# Nanobody variants against 2-phospho-L-lactate guanylyltransferase

Target, 2-phospho-L-lactate guanylyltransferase from Opitutae: MELVFEVIKQVKGGYVAACRDERIYTQGQDLEELYSNINEALEEAFQGRPKPDPASVKLMVFQELVDAEAS

Starting nanobody, numbered sequentially along the chain: QVQLQESGGGLVAAGGSLRLSCAASGNTDNIRITGWYRQAPGKERELVASIFIGDITDYADSVKGRFTISRDNAKNTVYLAMASLKPEDTAVYYCAAITSRRPHVIIAREESFQYWGQGTQVTVSS

In silico complex, binder last:
């Protein structure tokens, strides 16, 4: 099945990510760290189940326009 | 060591609104996910809403469009705004949190929540 990670690139730097269907949450300081953390999360979440095909894992990337905590 | 204290529960007529608060104290810097669970009599406890750092939120299908989770970091407080309440929303509502010093991977299943409040009753009369 297709898995989608919602990824937010924060104005203050860094990325936060979630796959809501599997309740996976992760983050990274850059995309390389984020991809590594996503791969680790998939290994952990799918222990004892067939791991999803990498081609079926999609990222939807959004950029914050303003820091949500700044006024 | 995190302590969670819920407030804002009560009796409300169907169609009404309530706002629950979950105040966190202790070593709160490592809280990564705060969630609201509810348990009605004779039913299993279910996740209602959750909020991750960066304000990524999720909701149970049964409450989408009626409930809103939000966070005030200055007060270490997470809110659940409940609107258009129905009798089937009657339950004890629990605040729960996942902490991590290394928050690079979190699987947010119920058993992963380490800290729980004592619960607040919400009763929706018809």
């Amino acid at each position: 099945m297709e898995l989608v990670f919602e990824v937010i690139k924060q104005v203050k730097g860094g990325y936060v990510a979630a796959c809501r269907d599997e309740r996976i949450y992760t983050q990274g300081q850059d995309l390389e760290e984020l991809y590594s953390n996503i791969n680790e999360a998939l290994e952990e979440a799918f222990q004892g189940r067939p791991k999803p095909d990498p081609a079926s894992v999609k990222l939807m990337v959004f950029q914050e326009l303003v820091d949500a905590e700044a006024s | 060591q995190v302590q969670l204290q819920e407030s804002g529960g009560g009796l409300v007529a169907a169609g009404g609104s309530l706002r629950l608060s979950c105040a966190a104290s202790g070593n709160t810097d490592n809280i990564r996910i705060t969630g609201w669970y509810r348990q009605a009599p004779g039913k299993e406890r279910e996740l209602v809403a959750s909020i991750f750092i960066g304000d990524i939120t999720d909701y149970a299908d049964s409450v989408k469009g009626r409930f809103t989770i939000s966070r005030d970091n200055a007060k270490n407080t997470v809110y659940l705004a409940m609107a258009s309440l129905k009798p089937e929303d009657t339950a004890v509502y629990y605040c729960a949190a996942i902490t991590s010093r290394r928050p690079h991977v979190i699987i947010a299943r119920e058993e992963s929540f380490q800290y729980w409040g004592q619960g607040t009753q919400v009763t929706v009369s018809s």

All structures and binding outcomes below were computed by a model, and none was measured.

## CDR2 and CDR3 along the target's strands

The first variant combined F52Y and D58N in CDR2 with I107Y in CDR3. In the starting design, which served as the initial reference, F52 packed against target Y25 and T26, D58 formed a salt bridge with target R20, and I107 lay against target E44 and A45. According to the model, the three swaps likely diminished binding, and they were dropped. Y52 and Y107 added hydrogen bonds to the backbone of target T26 and A41, respectively, and Y107 also reached target I24. N58 still touched target R20 but lost the salt bridge. The lost charge or the added bulk may have outweighed the new bonds.

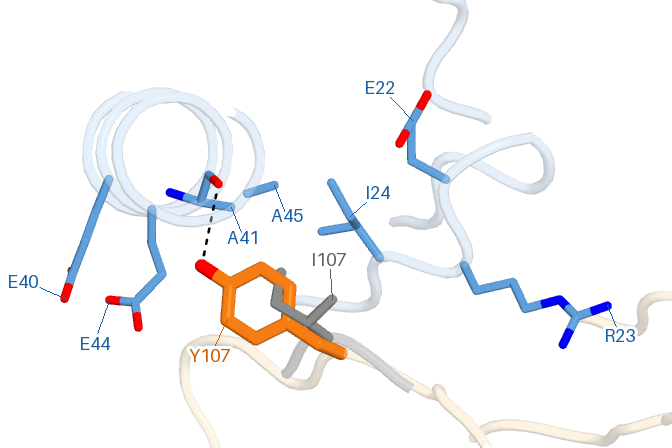
I107Y near target I24, A41, E44 and A45, with the old side chain in gray, the new one in orange and target residues in blue. Throughout, dashed lines are the polar contacts of just the one model drawn; the discussion ignores those that don't recur across predictions.

Next, I56R was paired with A108G. I56 covered target I8, V16, A17 and A18, while A108 touched target Y25 and formed a backbone-to-backbone hydrogen bond with target R23. The prediction was much worse binding, and neither swap was kept. The model could not place the binder reliably. Arginine brought charge to a nonpolar patch and glycine may have loosened the backbone pairing, but their effects could not be separated.

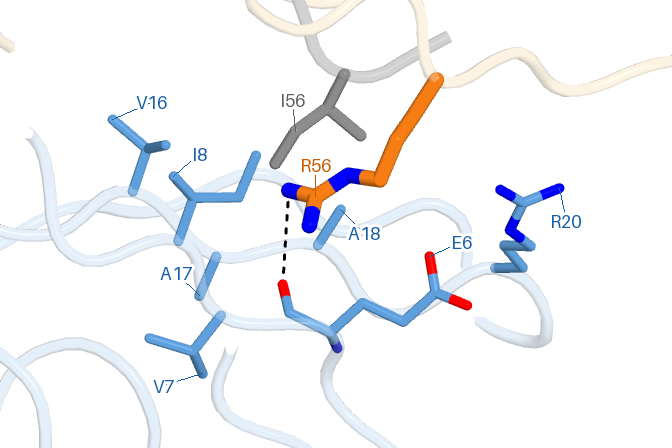
I56R near target E6, I8, V16, A18 and R20.

D58Y alone replaced the acid paired with target R20. Against the reference, it was predicted to leave a poorer binder and was discarded. Y58 left target R20 and rested on target R23, suggesting that a small acid suited this spot better than a bulky ring.

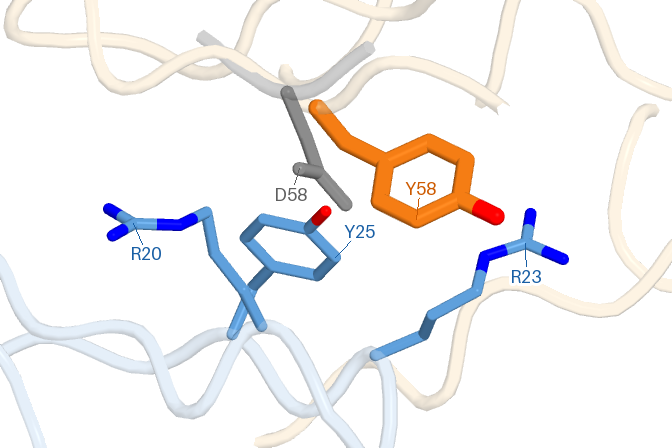
D58Y near target R20, R23 and Y25.

I53V shortened a CDR2 side chain that packed against target V16. With this swap, predicted affinity held about steady, and I53 stayed. Valine only grazed target V16, so close packing from this position seemed to matter little.

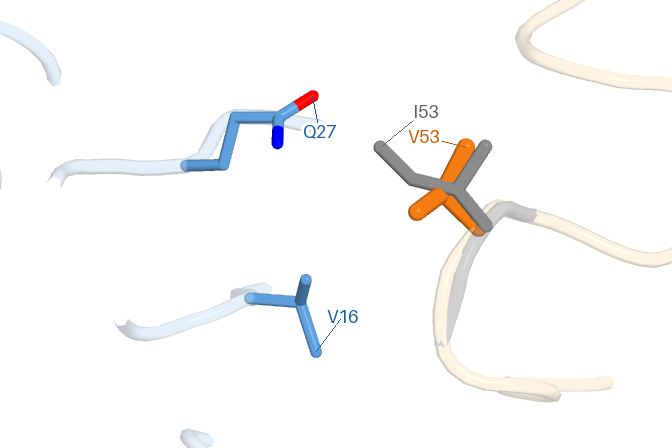
I53V near target V16 and Q27.

I56D was combined with I106V, altering the residue over the target's I8–V16–A18 patch and one whose backbone bonded to that of target Y25. Relative to the reference, the pair sharply lowered predicted affinity and was rejected. No dependable binding arrangement emerged. Burying a short carboxylate against nonpolar residues is costly, making D56 the likelier cause, although it was not tested alone.

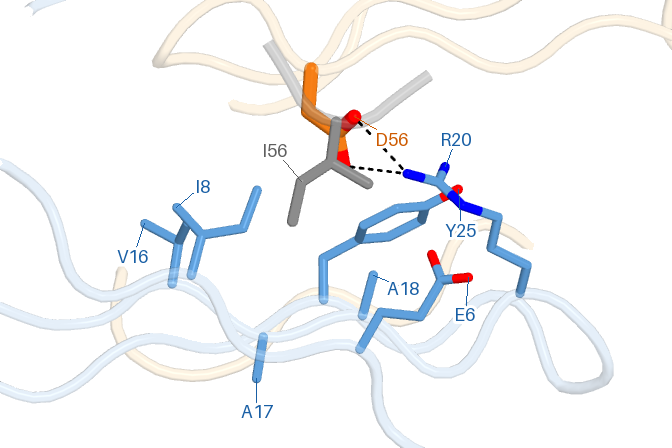
I56D near target I8, V16, A17 and A18.

F52M replaced the ring lying against target Y25 and T26. Carrying it, the binder was predicted to be far weaker than the reference, so F52 stayed. The model settled on no clear complex. Methionine is also hydrophobic, which suggested that the flat, rigid shape of phenylalanine mattered too.

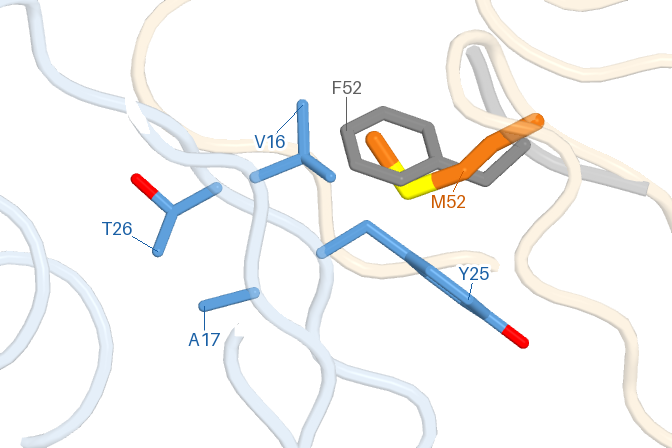
F52M near target V16, Y25 and T26.

G54A added a methyl group where CDR2 only brushed target I8, Q10 and V16. The model indicated that it likely enhanced binding, and this variant became the reference. A54 packed against target V16 and its backbone hydrogen-bonded to target E69, while binder F52 also gained contact with target V16. Alanine may have filled a small gap or steadied the loop.

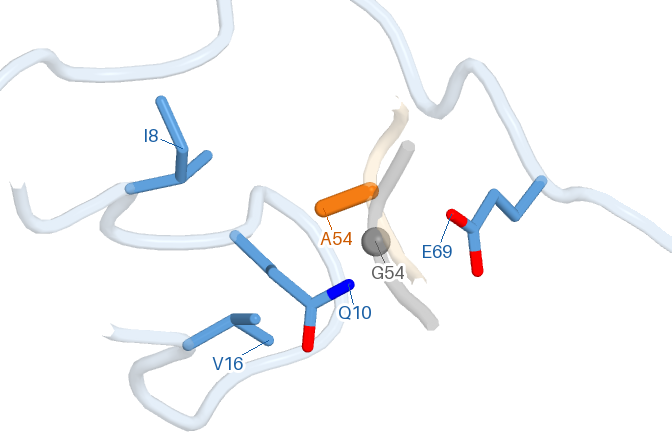
G54A near target I8, Q10, V16 and E69.

## CDR3 and its neighbours at the strand and helix

S100R changed a CDR3 residue with no consistent target contact. The prediction was better binding, and the swap was carried forward. R100 made no lasting contact either, while binder I56 lost its packing on target V16 and binder D58 lost its salt bridge with target R20. The contacts did not explain the gain, but they suggested that the salt bridge was dispensable.

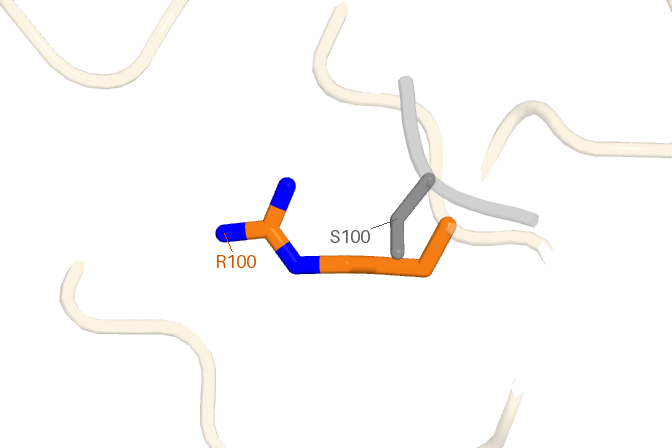
S100R, with no target residue close enough to be drawn.

H104L and V105I were made together. In the reference, H104 only skimmed target Y25 and T26, and V105 sat against N37, E40 and A41 of a target helix. The pair was predicted to give a better binder, and both swaps were retained. L104 packed against target Q27 and hydrogen-bonded through its backbone to target T26, while I105 kept the same helix partners. Closer nonpolar packing was a plausible reason, though neither swap could be credited individually.

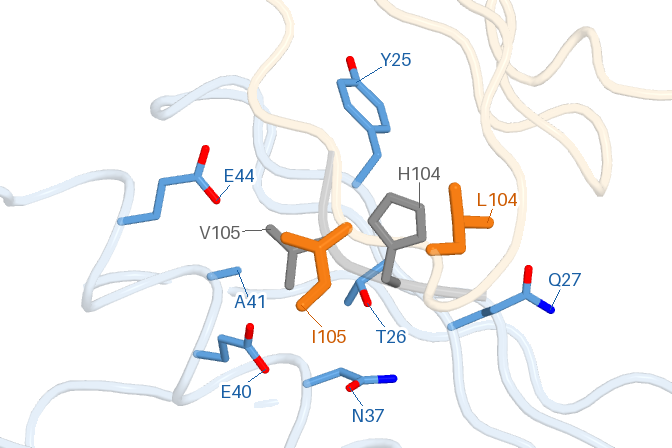
H104L and V105I near target T26, Q27, N37, E40 and A41.

The next variant carried I33L in CDR1 with A108L and Q114D in CDR3. I33 and A108 both touched target Y25, A108 also paired with the backbone of target R23, and Q114 had no regular partner. With these swaps, predicted affinity rose, and all three entered the reference. L33 stayed on target Y25, and D114 remained without a partner. L108 preserved both earlier contacts and added packing against target R23, which binder L47 no longer touched. Binder A54 reached target I8, and binder I106 packed against target Y25. Fuller coverage of the target's R23–Y25 strand may have driven the gain.

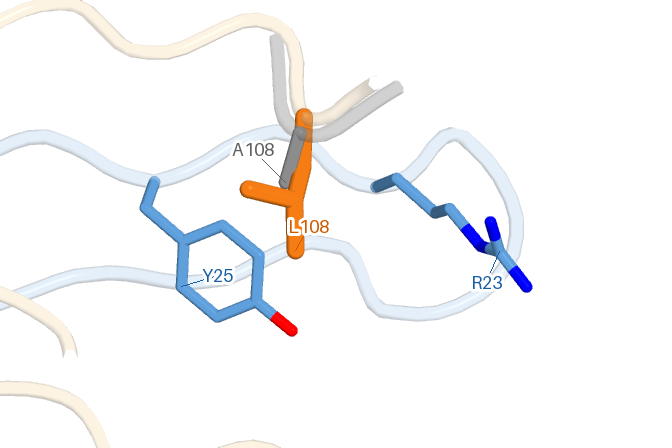
A108L near target R23 and Y25.

S50N lengthened a CDR2 residue that scarcely reached target Y25. It kept predicted affinity near the reference level and was not adopted. N50 hydrogen-bonded to target Y25, but such a bond may only repay the cost of displacing water.

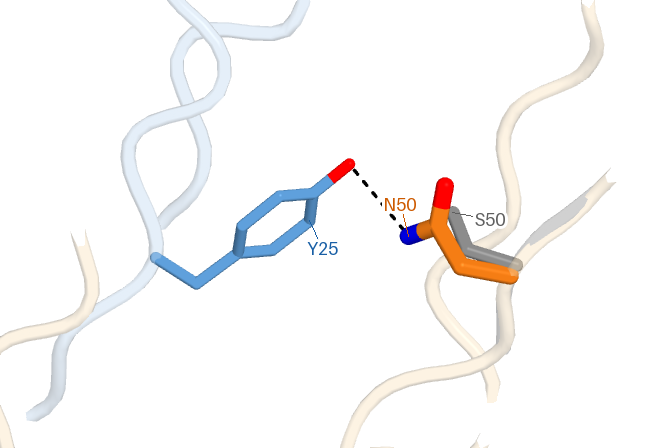
S50N near target Y25.

I53L, I107V and S112V followed as a set. I53 touched target V16 and Q27, I107 spanned target I24, A41, E44 and A45, and S112 had no stable contact. Carrying them, the binder was predicted to be about as strong as the reference, which remained unchanged. L53 kept only target V16, V107 kept only target E44 and A45, and V112 found no partner. Binder S50 gained a hydrogen bond to target Y25. The lost packing was apparently minor or offset by other changes.

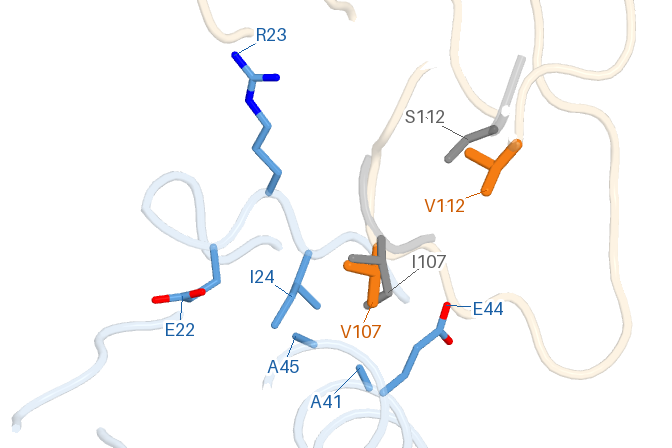
I107V and S112V, with target I24, A41, E44 and A45 among the residues drawn.

## CDR2 around target I8, V16 and R20

F52K put lysine in place of the ring that now contacted target V16, Y25 and T26. According to the model, it likely diminished binding severely, and it was discarded. The binder could not be positioned with confidence. Like methionine, lysine lacks a rigid ring, and it probably also brought charge into a sheltered, largely nonpolar site.

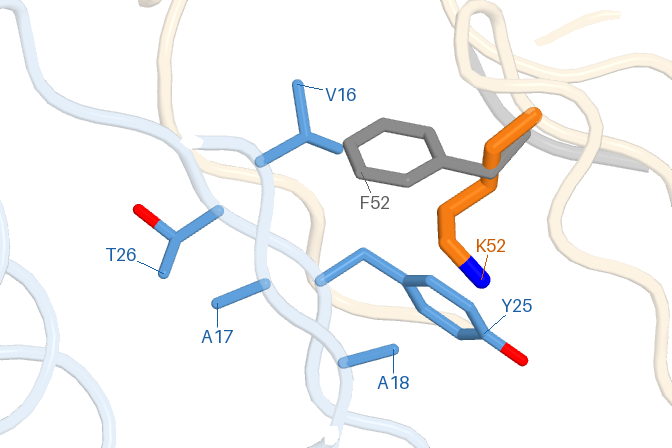
F52K, laid onto the earlier design's pose, near target V16, Y25 and T26.

D55E was paired with I56R. D55 made slight contact with target A68, and I56 covered target I8, V16 and A18. The prediction was little change in binding, and the reference stood. E55 packed against target A68. R56 kept target A18 and formed a salt bridge with target E6, but it and binder K64 lay near the like charge of target R20. Binder A54 gained contact with target Q10 and binder D58 hydrogen-bonded to target Y25, while binder T57 lost its backbone bond to target R20. These changes may have cancelled out. Arginine was thus tolerated here, so its earlier poor result may have reflected A108G or the different background.

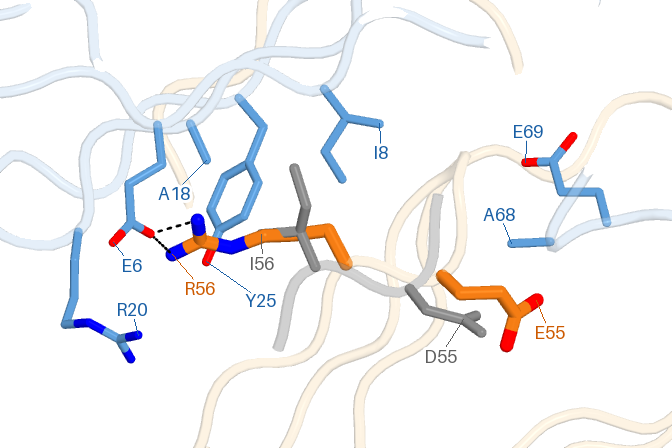
D55E and I56R near target E6, I8, A18, R20 and A68.

T57I changed a residue whose backbone hydrogen-bonded to target R20. It was predicted to leave the binder essentially unchanged and was not kept. I57 made the same bond, consistent with a role for the backbone rather than the side chain.

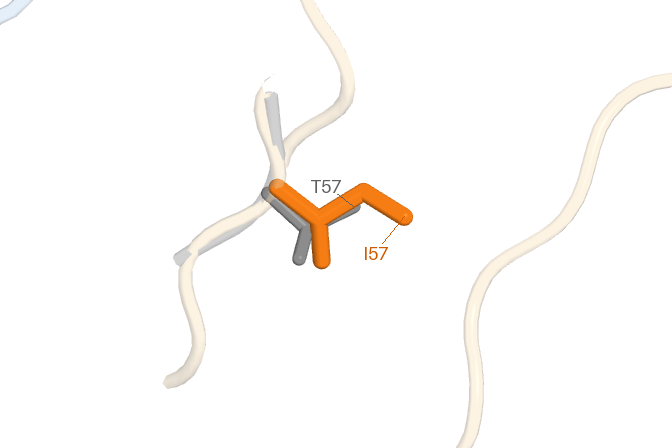
T57I, with no target residue close enough to be drawn.

F52L and I56V shrank two residues that together covered target I8, V16, A18, Y25 and T26. With both swaps, predicted affinity fell steeply, and they were rejected. L52 retained only target Y25, and V56 left its patch to graze target R20 and Y25. Binder L33, I53 and A54 also lost packing, against target Y25, V16 and I8, respectively. The smaller side chains probably could not hold CDR2 in place, though each one's share was unknown.

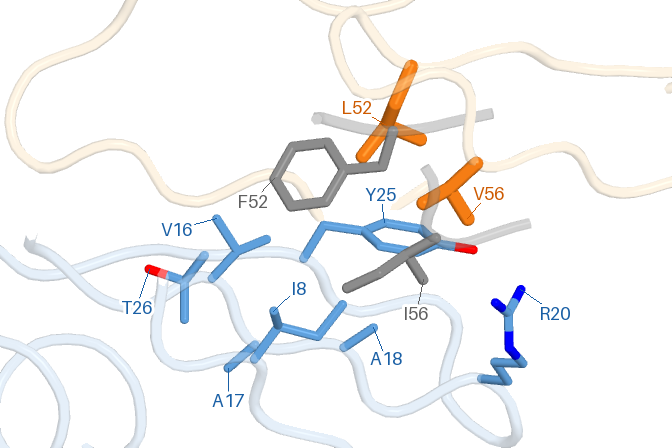
F52L and I56V near target I8, V16, A18, R20, Y25 and T26.

A54G restored glycine where alanine packed against target I8 and V16 and bonded through its backbone to target E69. It kept predicted affinity at about the baseline, and A54 stayed. G54 lost the packing but preserved the hydrogen bond. Alanine's earlier benefit therefore seemed to depend on the surrounding sequence.

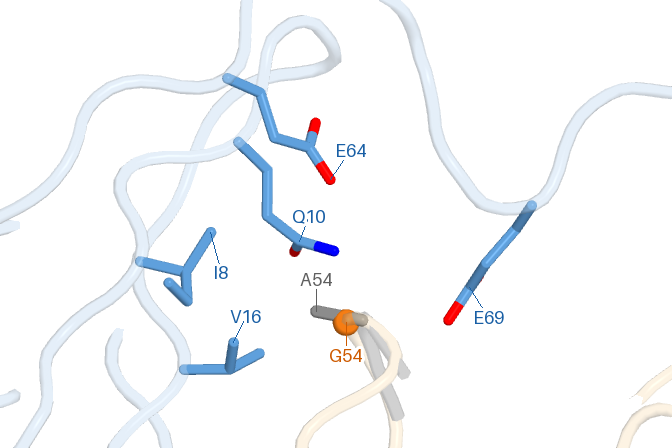
A54G near target I8, V16 and E69.

## What the predictions favored

The best design carried I33L, G54A, S100R, H104L, V105I, A108L and Q114D. It was predicted to bind far better than the starting nanobody, with a confidently modelled interface.

Its sequence: QVQLQESGGGLVAAGGSLRLSCAASGNTDNIRLTGWYRQAPGKERELVASIFIADITDYADSVKGRFTISRDNAKNTVYLAMASLKPEDTAVYYCAAITRRRPLIIILREESFDYWGQGTQVTVSS

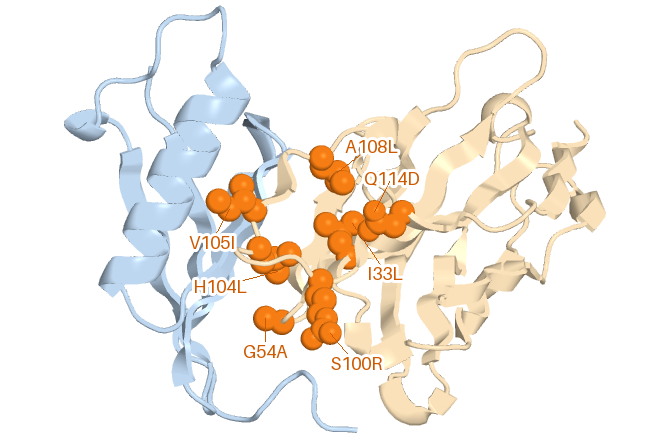
The final complex, with the target in pale blue, the binder in pale orange and side chains that differ from the start as orange spheres.

The predictions favored a largely hydrophobic binder surface centered on target Y25. In CDR3, the backbones of L104, I106 and L108 hydrogen-bonded to target T26, Y25 and R23, while I105 and I107 covered the target helix from N37 to A45. Aliphatic side chains suited this stretch, as they did CDR1 position 33. In CDR2, the clearest preference was for phenylalanine at 52, against target V16, Y25 and T26. Isoleucine at 56 suited the target's I8–V16–A18 patch, with a small residue at 54 and aspartate at 58 beside target R20. Binder positions 50, 53 and 57 were more tolerant, and R100 helped without any evident contact.

The predictions argued against removing the ring at binder position 52 or placing tyrosine at 58. They also cautioned against aspartate or valine at 56 and glycine at 108, although these were tested only in combinations. Added hydrogen bonds and salt bridges did not reliably improve predicted binding.